Design review: a minibinder against a bacterial peptidyl-prolyl cis-trans isomerase

The starting design is a helical, 79-residue minibinder that meets its target, a bacterial peptidyl-prolyl cis-trans isomerase, mainly through helices 1 and 3.

Target sequence: MRRLLLTLALMLPLAASADTAPRVALDTTEGTIVIELYPDKAPATVANFLQYVDDGFYDGTVFHRVIPRFMIQGGGFTREYRQKETRTPVANEADNGLRNERGTLAMARTSDPHSATAQFFINTVNNTNLNHRGKNPAGWGYAVFGKVVEGMDVVDRISALPTGRGTLNGMPAGDVPNRPVEMRSARRVTEQAAPETAREKDTTQ

Starting binder: DDEEDEQWDEAKDILDEMMEVAAKMQEEKDEEELERLAEEFRELLEEAGDNAEFVLEMVRYSFKMGGSISYEEFMDLVN

All structures here are computed, and the effect of each swap is inferred from those predictions, not measured.

Binder helix 1 runs along the target's loops: Glu4 and Asp5 form salt bridges with target Arg133, Trp8 rests on that arginine, Asp16 hydrogen-bonds to target Asn136, and Met19 and Ala23 meet target Ser111. On helix 3, Tyr61 lies against target Phe70 and Leu130, and Met65 against target His64, Arg65 and Leu168. Each mutant is built on the current lead, the best design so far, and compared with it.

1. With D16A/F54Y, predicted affinity falls, and the mutant has no reliable placement on the target. Alanine cannot make the hydrogen bonds that binder Asp16 offers target Asn136 and the Ala138 backbone. That is the likelier cause, since binder Phe54 only grazes the target, but the swaps are not separated.

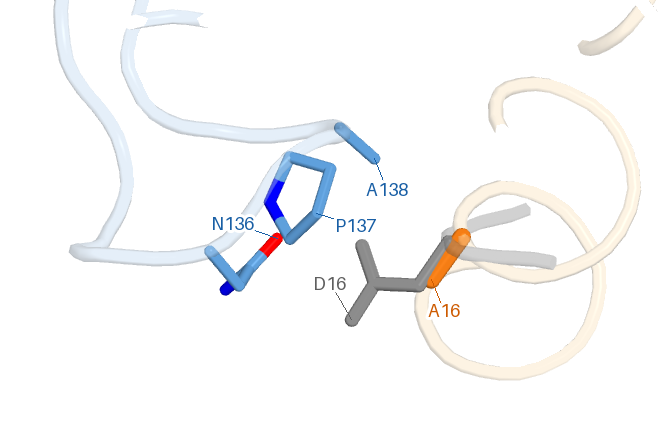
D16A beside target Asn136, Pro137 and Ala138, with the old side chain gray, the new one orange and target residues blue. In every panel, a dashed line is a polar contact in that particular model; some don't hold up in repeat predictions, and the text doesn't count them.

2. W8F/A23S/F54Q/R60Q is a predicted loss for binding. The swaps shrink the binder's ring over target Arg133, put a hydroxyl beside target Ser111 and make the peripheral position 54 polar, while removing the binder's positive charge near target Arg65. No dependable pose emerges to show which matters.

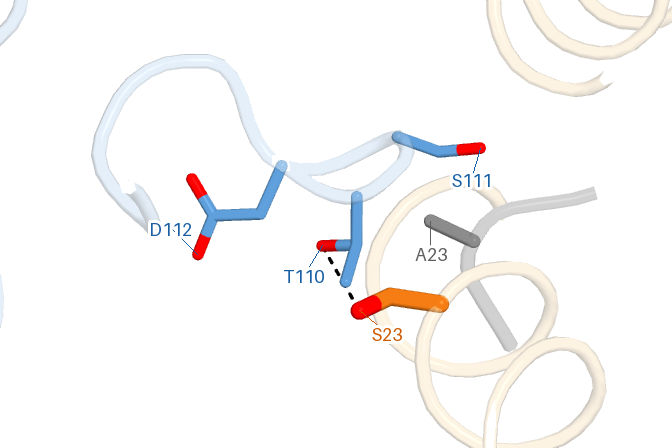
A23S with target Thr110, Ser111 and Asp112.

3. A22S/M58A appears to impair modelled binding, leaving the docking uncertain. Binder Met58 leans on target Asn129, which alanine may be too short to reach, while binder Ala22 only brushes target Ser111. Either swap could also affect its own helix.

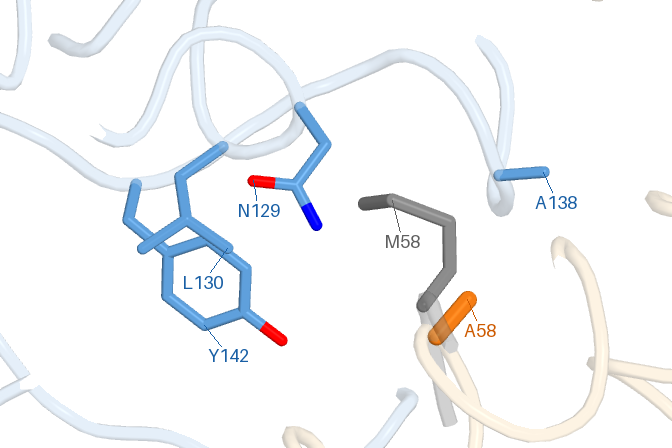
M58A with target Asn129, Leu130, Ala138 and Tyr142.

4. With E57N/Y61M/S62Y/S70Y, predicted affinity holds steady and the current lead stays. The pose shifts: binder Met61 meets target Asn129 in place of Phe70 and Leu130, and position 62 loses its hydrogen bonds. Binder Tyr70 rests on target Pro172, and binder Lys64 and Met65 pick up target Phe70, perhaps offsetting the losses.

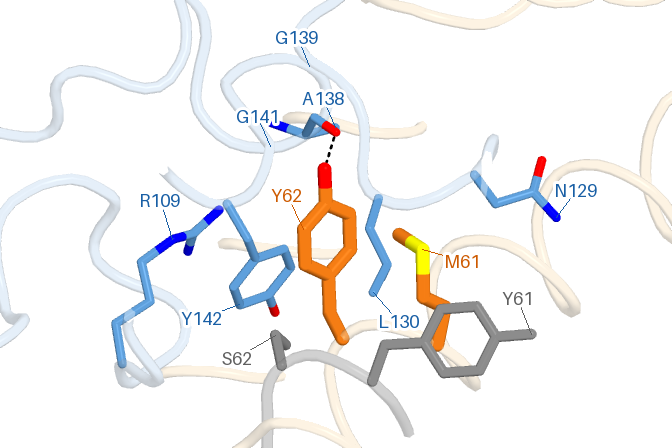
Y61M and S62Y with target Arg109, Asn129, Leu130 and Tyr142.

5. A23M/F63M/M65P/E73D is a computed loss for binding, with no trustworthy pose. Proline is a natural suspect: it removes binder Met65's reach toward target His64, Arg65 and Leu168, and lacks the backbone NH that a helix normally uses. The accompanying swaps keep this an inference.

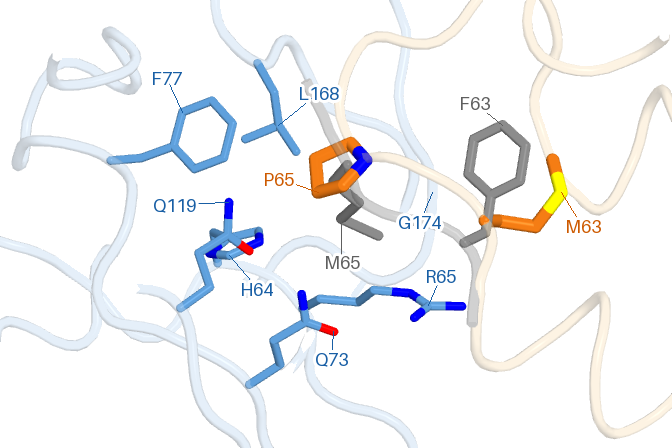
M65P and F63M with target His64, Arg65, Phe77 and Leu168.

6. A22L/A23E/Y61N/G66S appears to weaken predicted binding, and the binder finds no convincing position. Asparagine gives up the ring that binder Tyr61 lays on target Phe70 and Leu130, while binder Glu23 brings a negative charge near target Asp112. Either could contribute.

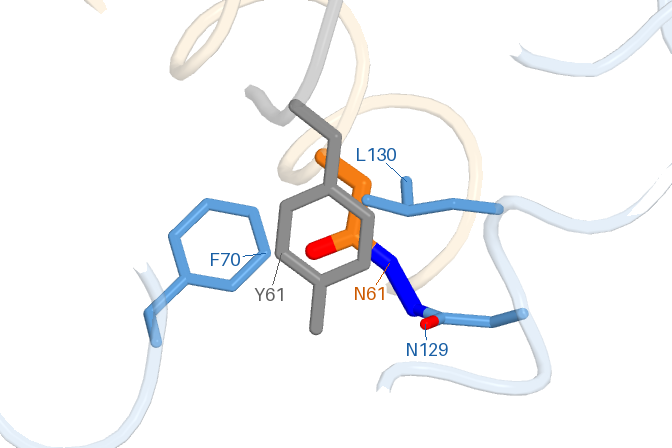
Y61N with target Phe70, Asn129 and Leu130.

7. With A23I alone, predicted affinity rises, and this mutant becomes the current lead. Binder position 23 still meets target Ser111, but the branched side chain probably covers it more fully. Elsewhere, the binder's Tyr61 backbone gains a hydrogen bond to target Arg65, and binder Glu72 loses its bond to target Gly174.

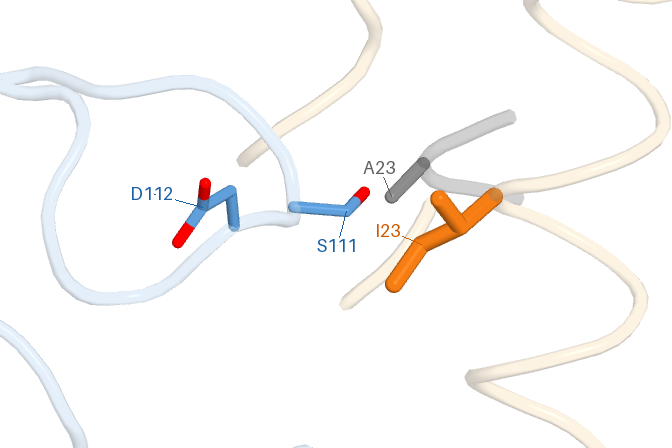
A23I with target Ser111 and Asp112.

8. D16N/S62T is a predicted loss for binding, without a reliable pose. Asparagine keeps the size and hydrogen-bonding ability of binder Asp16 beside target Asn136. Threonine adds a methyl where binder Ser62 fits against target Thr110 and Ser111, so crowding is possible, though unproven.

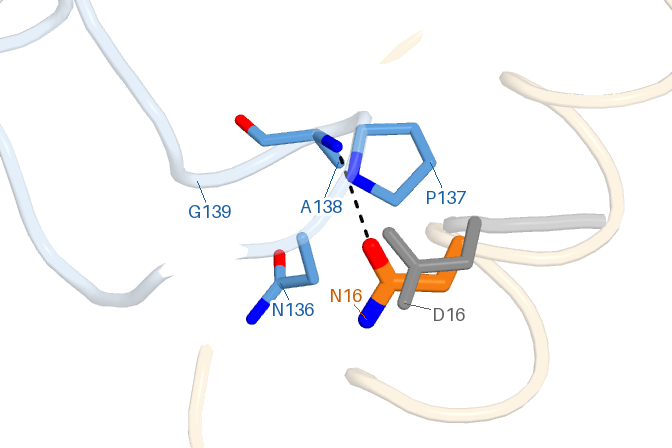
D16N with target Asn136, Pro137, Ala138 and Gly139.

9. L15I/E20M/M58Q/Y61D appears to impair modelled binding severely, and no credible docking remains. Binder Leu15 and Glu20 are marginal contacts, whereas Met58 and Tyr61 together cover target Asn129, Leu130 and Phe70. An amide and a carboxylate would be costly to bury against this largely nonpolar patch.

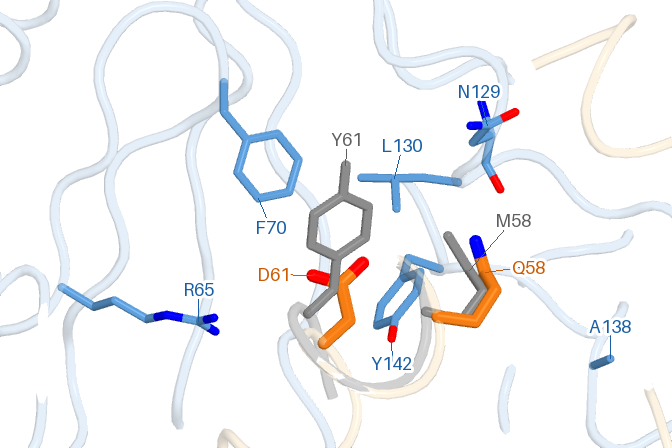
Y61D and M58Q, laid onto the earlier design's pose, with target Arg65, Phe70, Asn129 and Leu130.

10. With E4F/Q26E/M65L, predicted affinity rises, giving a new current lead. The pose shifts, and binder position 65 leaves target Phe77 and Leu168 for a pocket of Phe70, Met71, Phe121, Leu130 and Tyr142, making a backbone-to-backbone hydrogen bond with target Arg109. Binder Phe4 trades a salt bridge for contact with target Asn129 and Arg133, and binder Glu26 adds a bond to the target's Ser111 backbone. Burying leucine among nonpolar side chains is an attractive explanation, but the swaps share the credit.

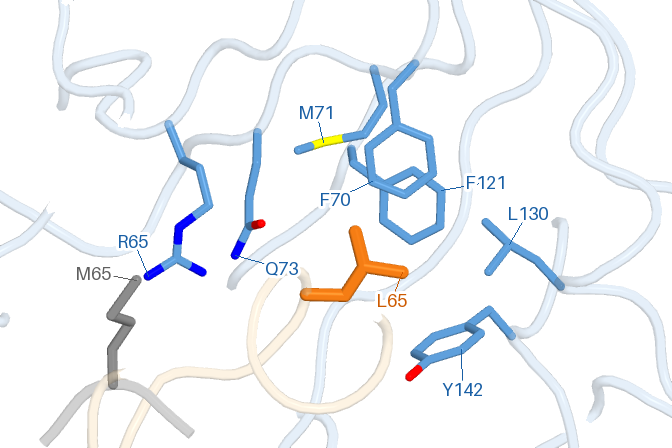
M65L, with the old binder laid onto the new pose, among target Phe70, Met71, Phe121, Leu130 and Tyr142.

11. D9K/D16N/M58F/S70D is a predicted gain for binding and is carried forward. Binder Phe58 settles on target Ala138, where methionine only skimmed target Asn129, and binder Asp70 bonds to the target's Gly174 backbone. Binder Lys9 makes no lasting contact. Binder Asn16 keeps aspartate's hydrogen bonds, which suggests that mutant 8 suffered from S62T or its different background.

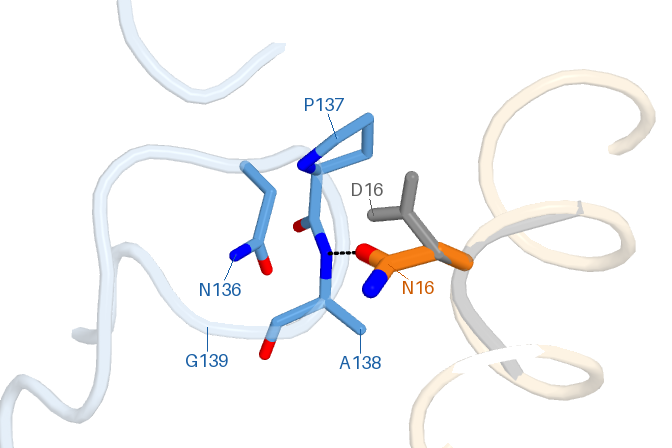
D16N with target Asn136, Pro137, Ala138 and Gly139.

12. N16H appears to impair computed binding and is dropped. Binder His16 still bonds to target Asn136 but loses the bond to the target's Ala138 backbone. The ring probably cannot satisfy both partners as the shorter asparagine and aspartate do.

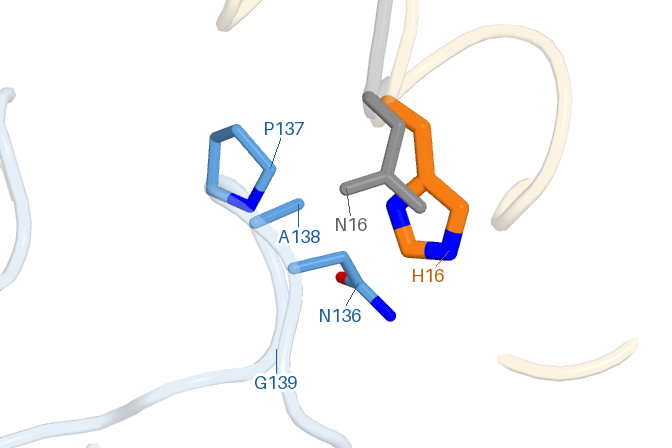
N16H with target Asn136, Pro137, Ala138 and Gly139.

13. With A22L/K64I, predicted affinity rises, and both swaps join the current lead. Binder position 64 gives up a salt bridge to target Asp175, keeps its backbone bond to target Arg65, and now lies against that arginine as well as target Ile67. Nonpolar coverage may be worth more here than the charge pair, although binder Leu22, still only grazing target Ser111, could help by stabilizing its helix.

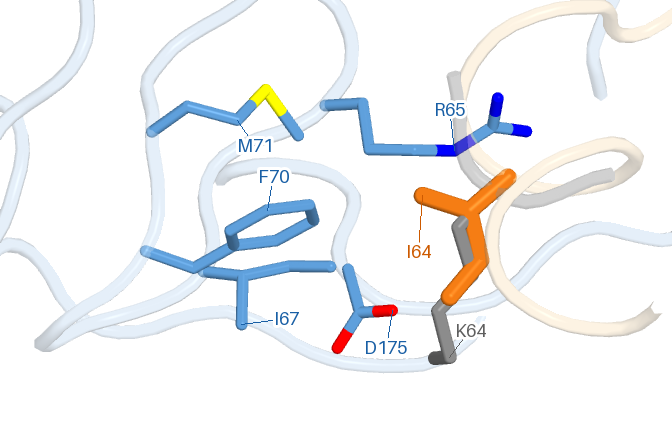
K64I with target Arg65, Ile67, Phe70 and Asp175.

14. K12A/N16D/E26Q/Y61L is a predicted loss for binding. Binder Gln26 retains only the bond to the backbone of target Ser111, and the backbone bond between binder Gly66 and target Arg109 disappears. Binder Asp16 keeps its contacts, Leu61 still meets target Phe70, and position 12 stays off the interface. The looser hold on target Ser111 is one plausible cause.

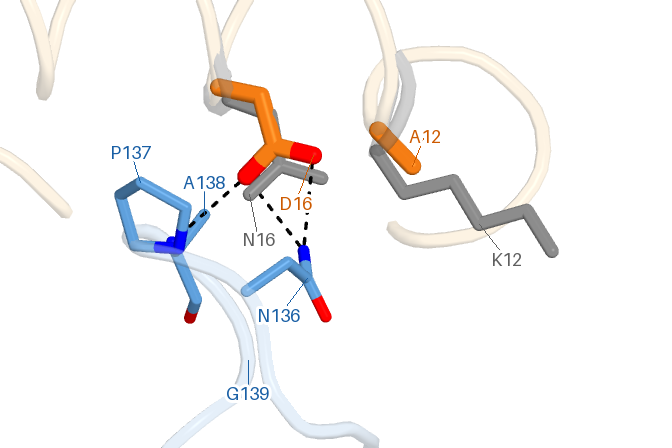
N16D and K12A with target Asn136, Pro137, Ala138 and Gly139.

15. W8F/I69N appears to improve modelled binding and becomes the current lead. Binder Phe8 covers target Arg133, Ala138 and Gly139 as tryptophan does, so the smaller ring seems sufficient. Binder Asn69 just reaches target Arg65, and the binder's Gly67 backbone gains a bond to that arginine as Gly66 loses its bond to target Arg109. These modest changes do not clearly explain the gain.

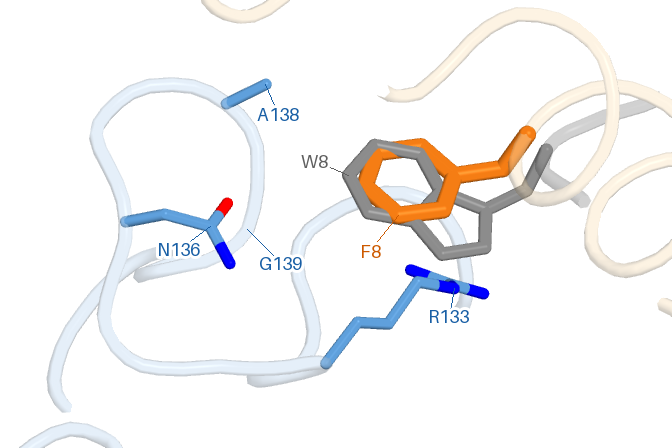
W8F with target Arg133, Asn136, Ala138 and Gly139.

16. With E43K/R60K, predicted affinity is about unchanged, and the current lead stays. Neither binder position holds a steady target contact before or after. Binder Glu73 slips off target Pro172 at no evident cost.

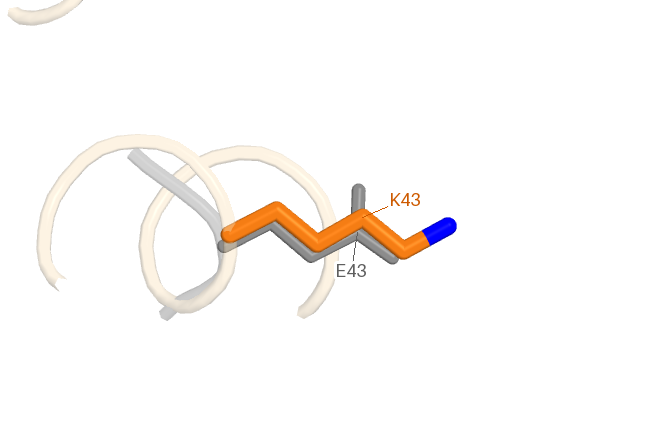
E43K, with no target residue close enough to be drawn.

17. I64V/E73F is a computed loss for binding. The shorter binder Val64 keeps the backbone bond to target Arg65 but exchanges target Ile67 for Phe70, and binder Phe73 leaves target Pro172. Since mutant 16 loses the proline contact without penalty, valine is the likelier cause, though neither swap is tested alone.

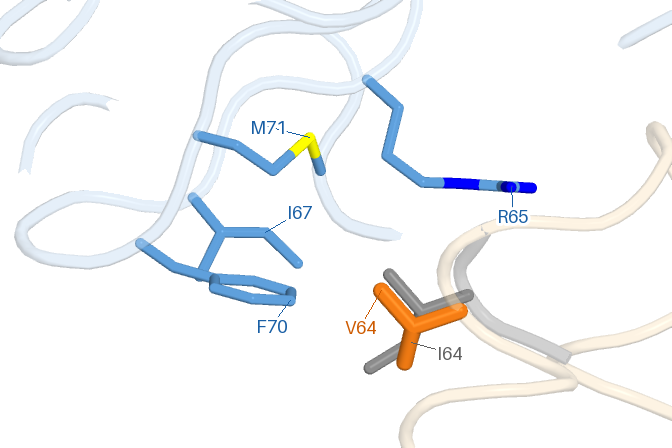
I64V with target Arg65, Ile67, Phe70 and Met71.

18. M19F/L22I/L65I/G66E appears to impair predicted binding severely. Binder Ile65 stays in the pocket but loses target Met71 and the backbone bond to target Arg109, picking up target Ala108 and Gln73. Binder Glu66 presses against the target's Arg109 to Ser111 stretch and bonds to the serine, while binder Phe19 loses that serine and Glu26 loosens its hold. The new contacts may simply displace better ones.

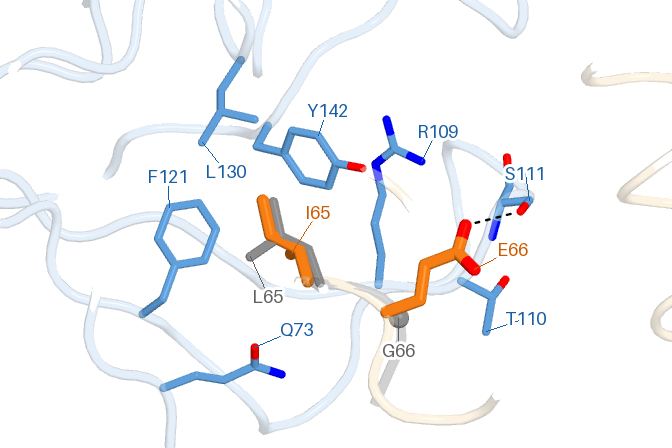
L65I and G66E with target Gln73, Arg109, Ser111, Phe121 and Tyr142.

The best design overall is mutant 15, which accumulates the swaps of mutants 7, 10, 11, 13 and 15. It has a confidently modelled interface and is predicted to bind far better than the start.

Final binder: DDEFDEQFKEAKDILNEMMEVLIKMEEEKDEEELERLAEEFRELLEEAGDNAEFVLEFVRYSFILGGSNDYEEFMDLVN

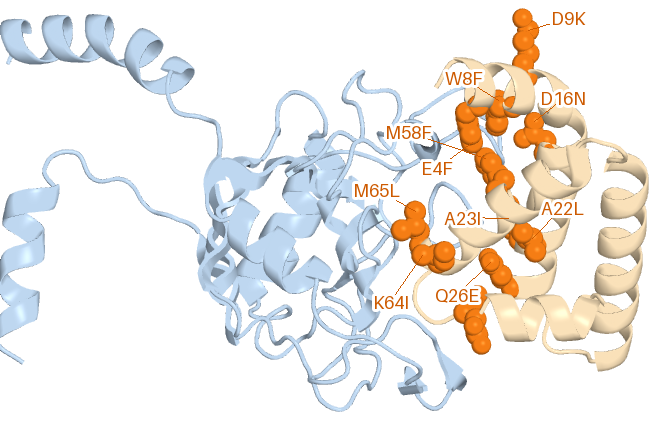
The final complex, with the target pale blue, the binder pale orange and side chains that differ from the start as orange spheres.

Against this target, the predictions favor a nonpolar center on binder helix 3: Leu65 in the pocket lined by target Phe70, Met71, Phe121, Leu130 and Tyr142, Ile64 against target Ile67, Tyr61 on target Phe70, and Phe58 on target Ala138. Nearby binder backbone should remain free to hydrogen-bond with target Arg65 and Arg109.

On binder helix 1, they favor aromatic rings at 4 and 8 over target Arg133, and a short polar side chain at 16, asparagine in the best design, that reaches both target Asn136 and the Ala138 backbone. Target Ser111 is best served by binder Met19 and Ile23 for coverage, with Glu26 and Ser62 for hydrogen bonds.

The predictions disfavor histidine at binder position 16. More tentatively, because these swaps come in groups, they disfavor alanine at 16, small or polar residues at 58, short polar residues at 61, valine at 64, proline or isoleucine at 65, and added side chains at Gly66.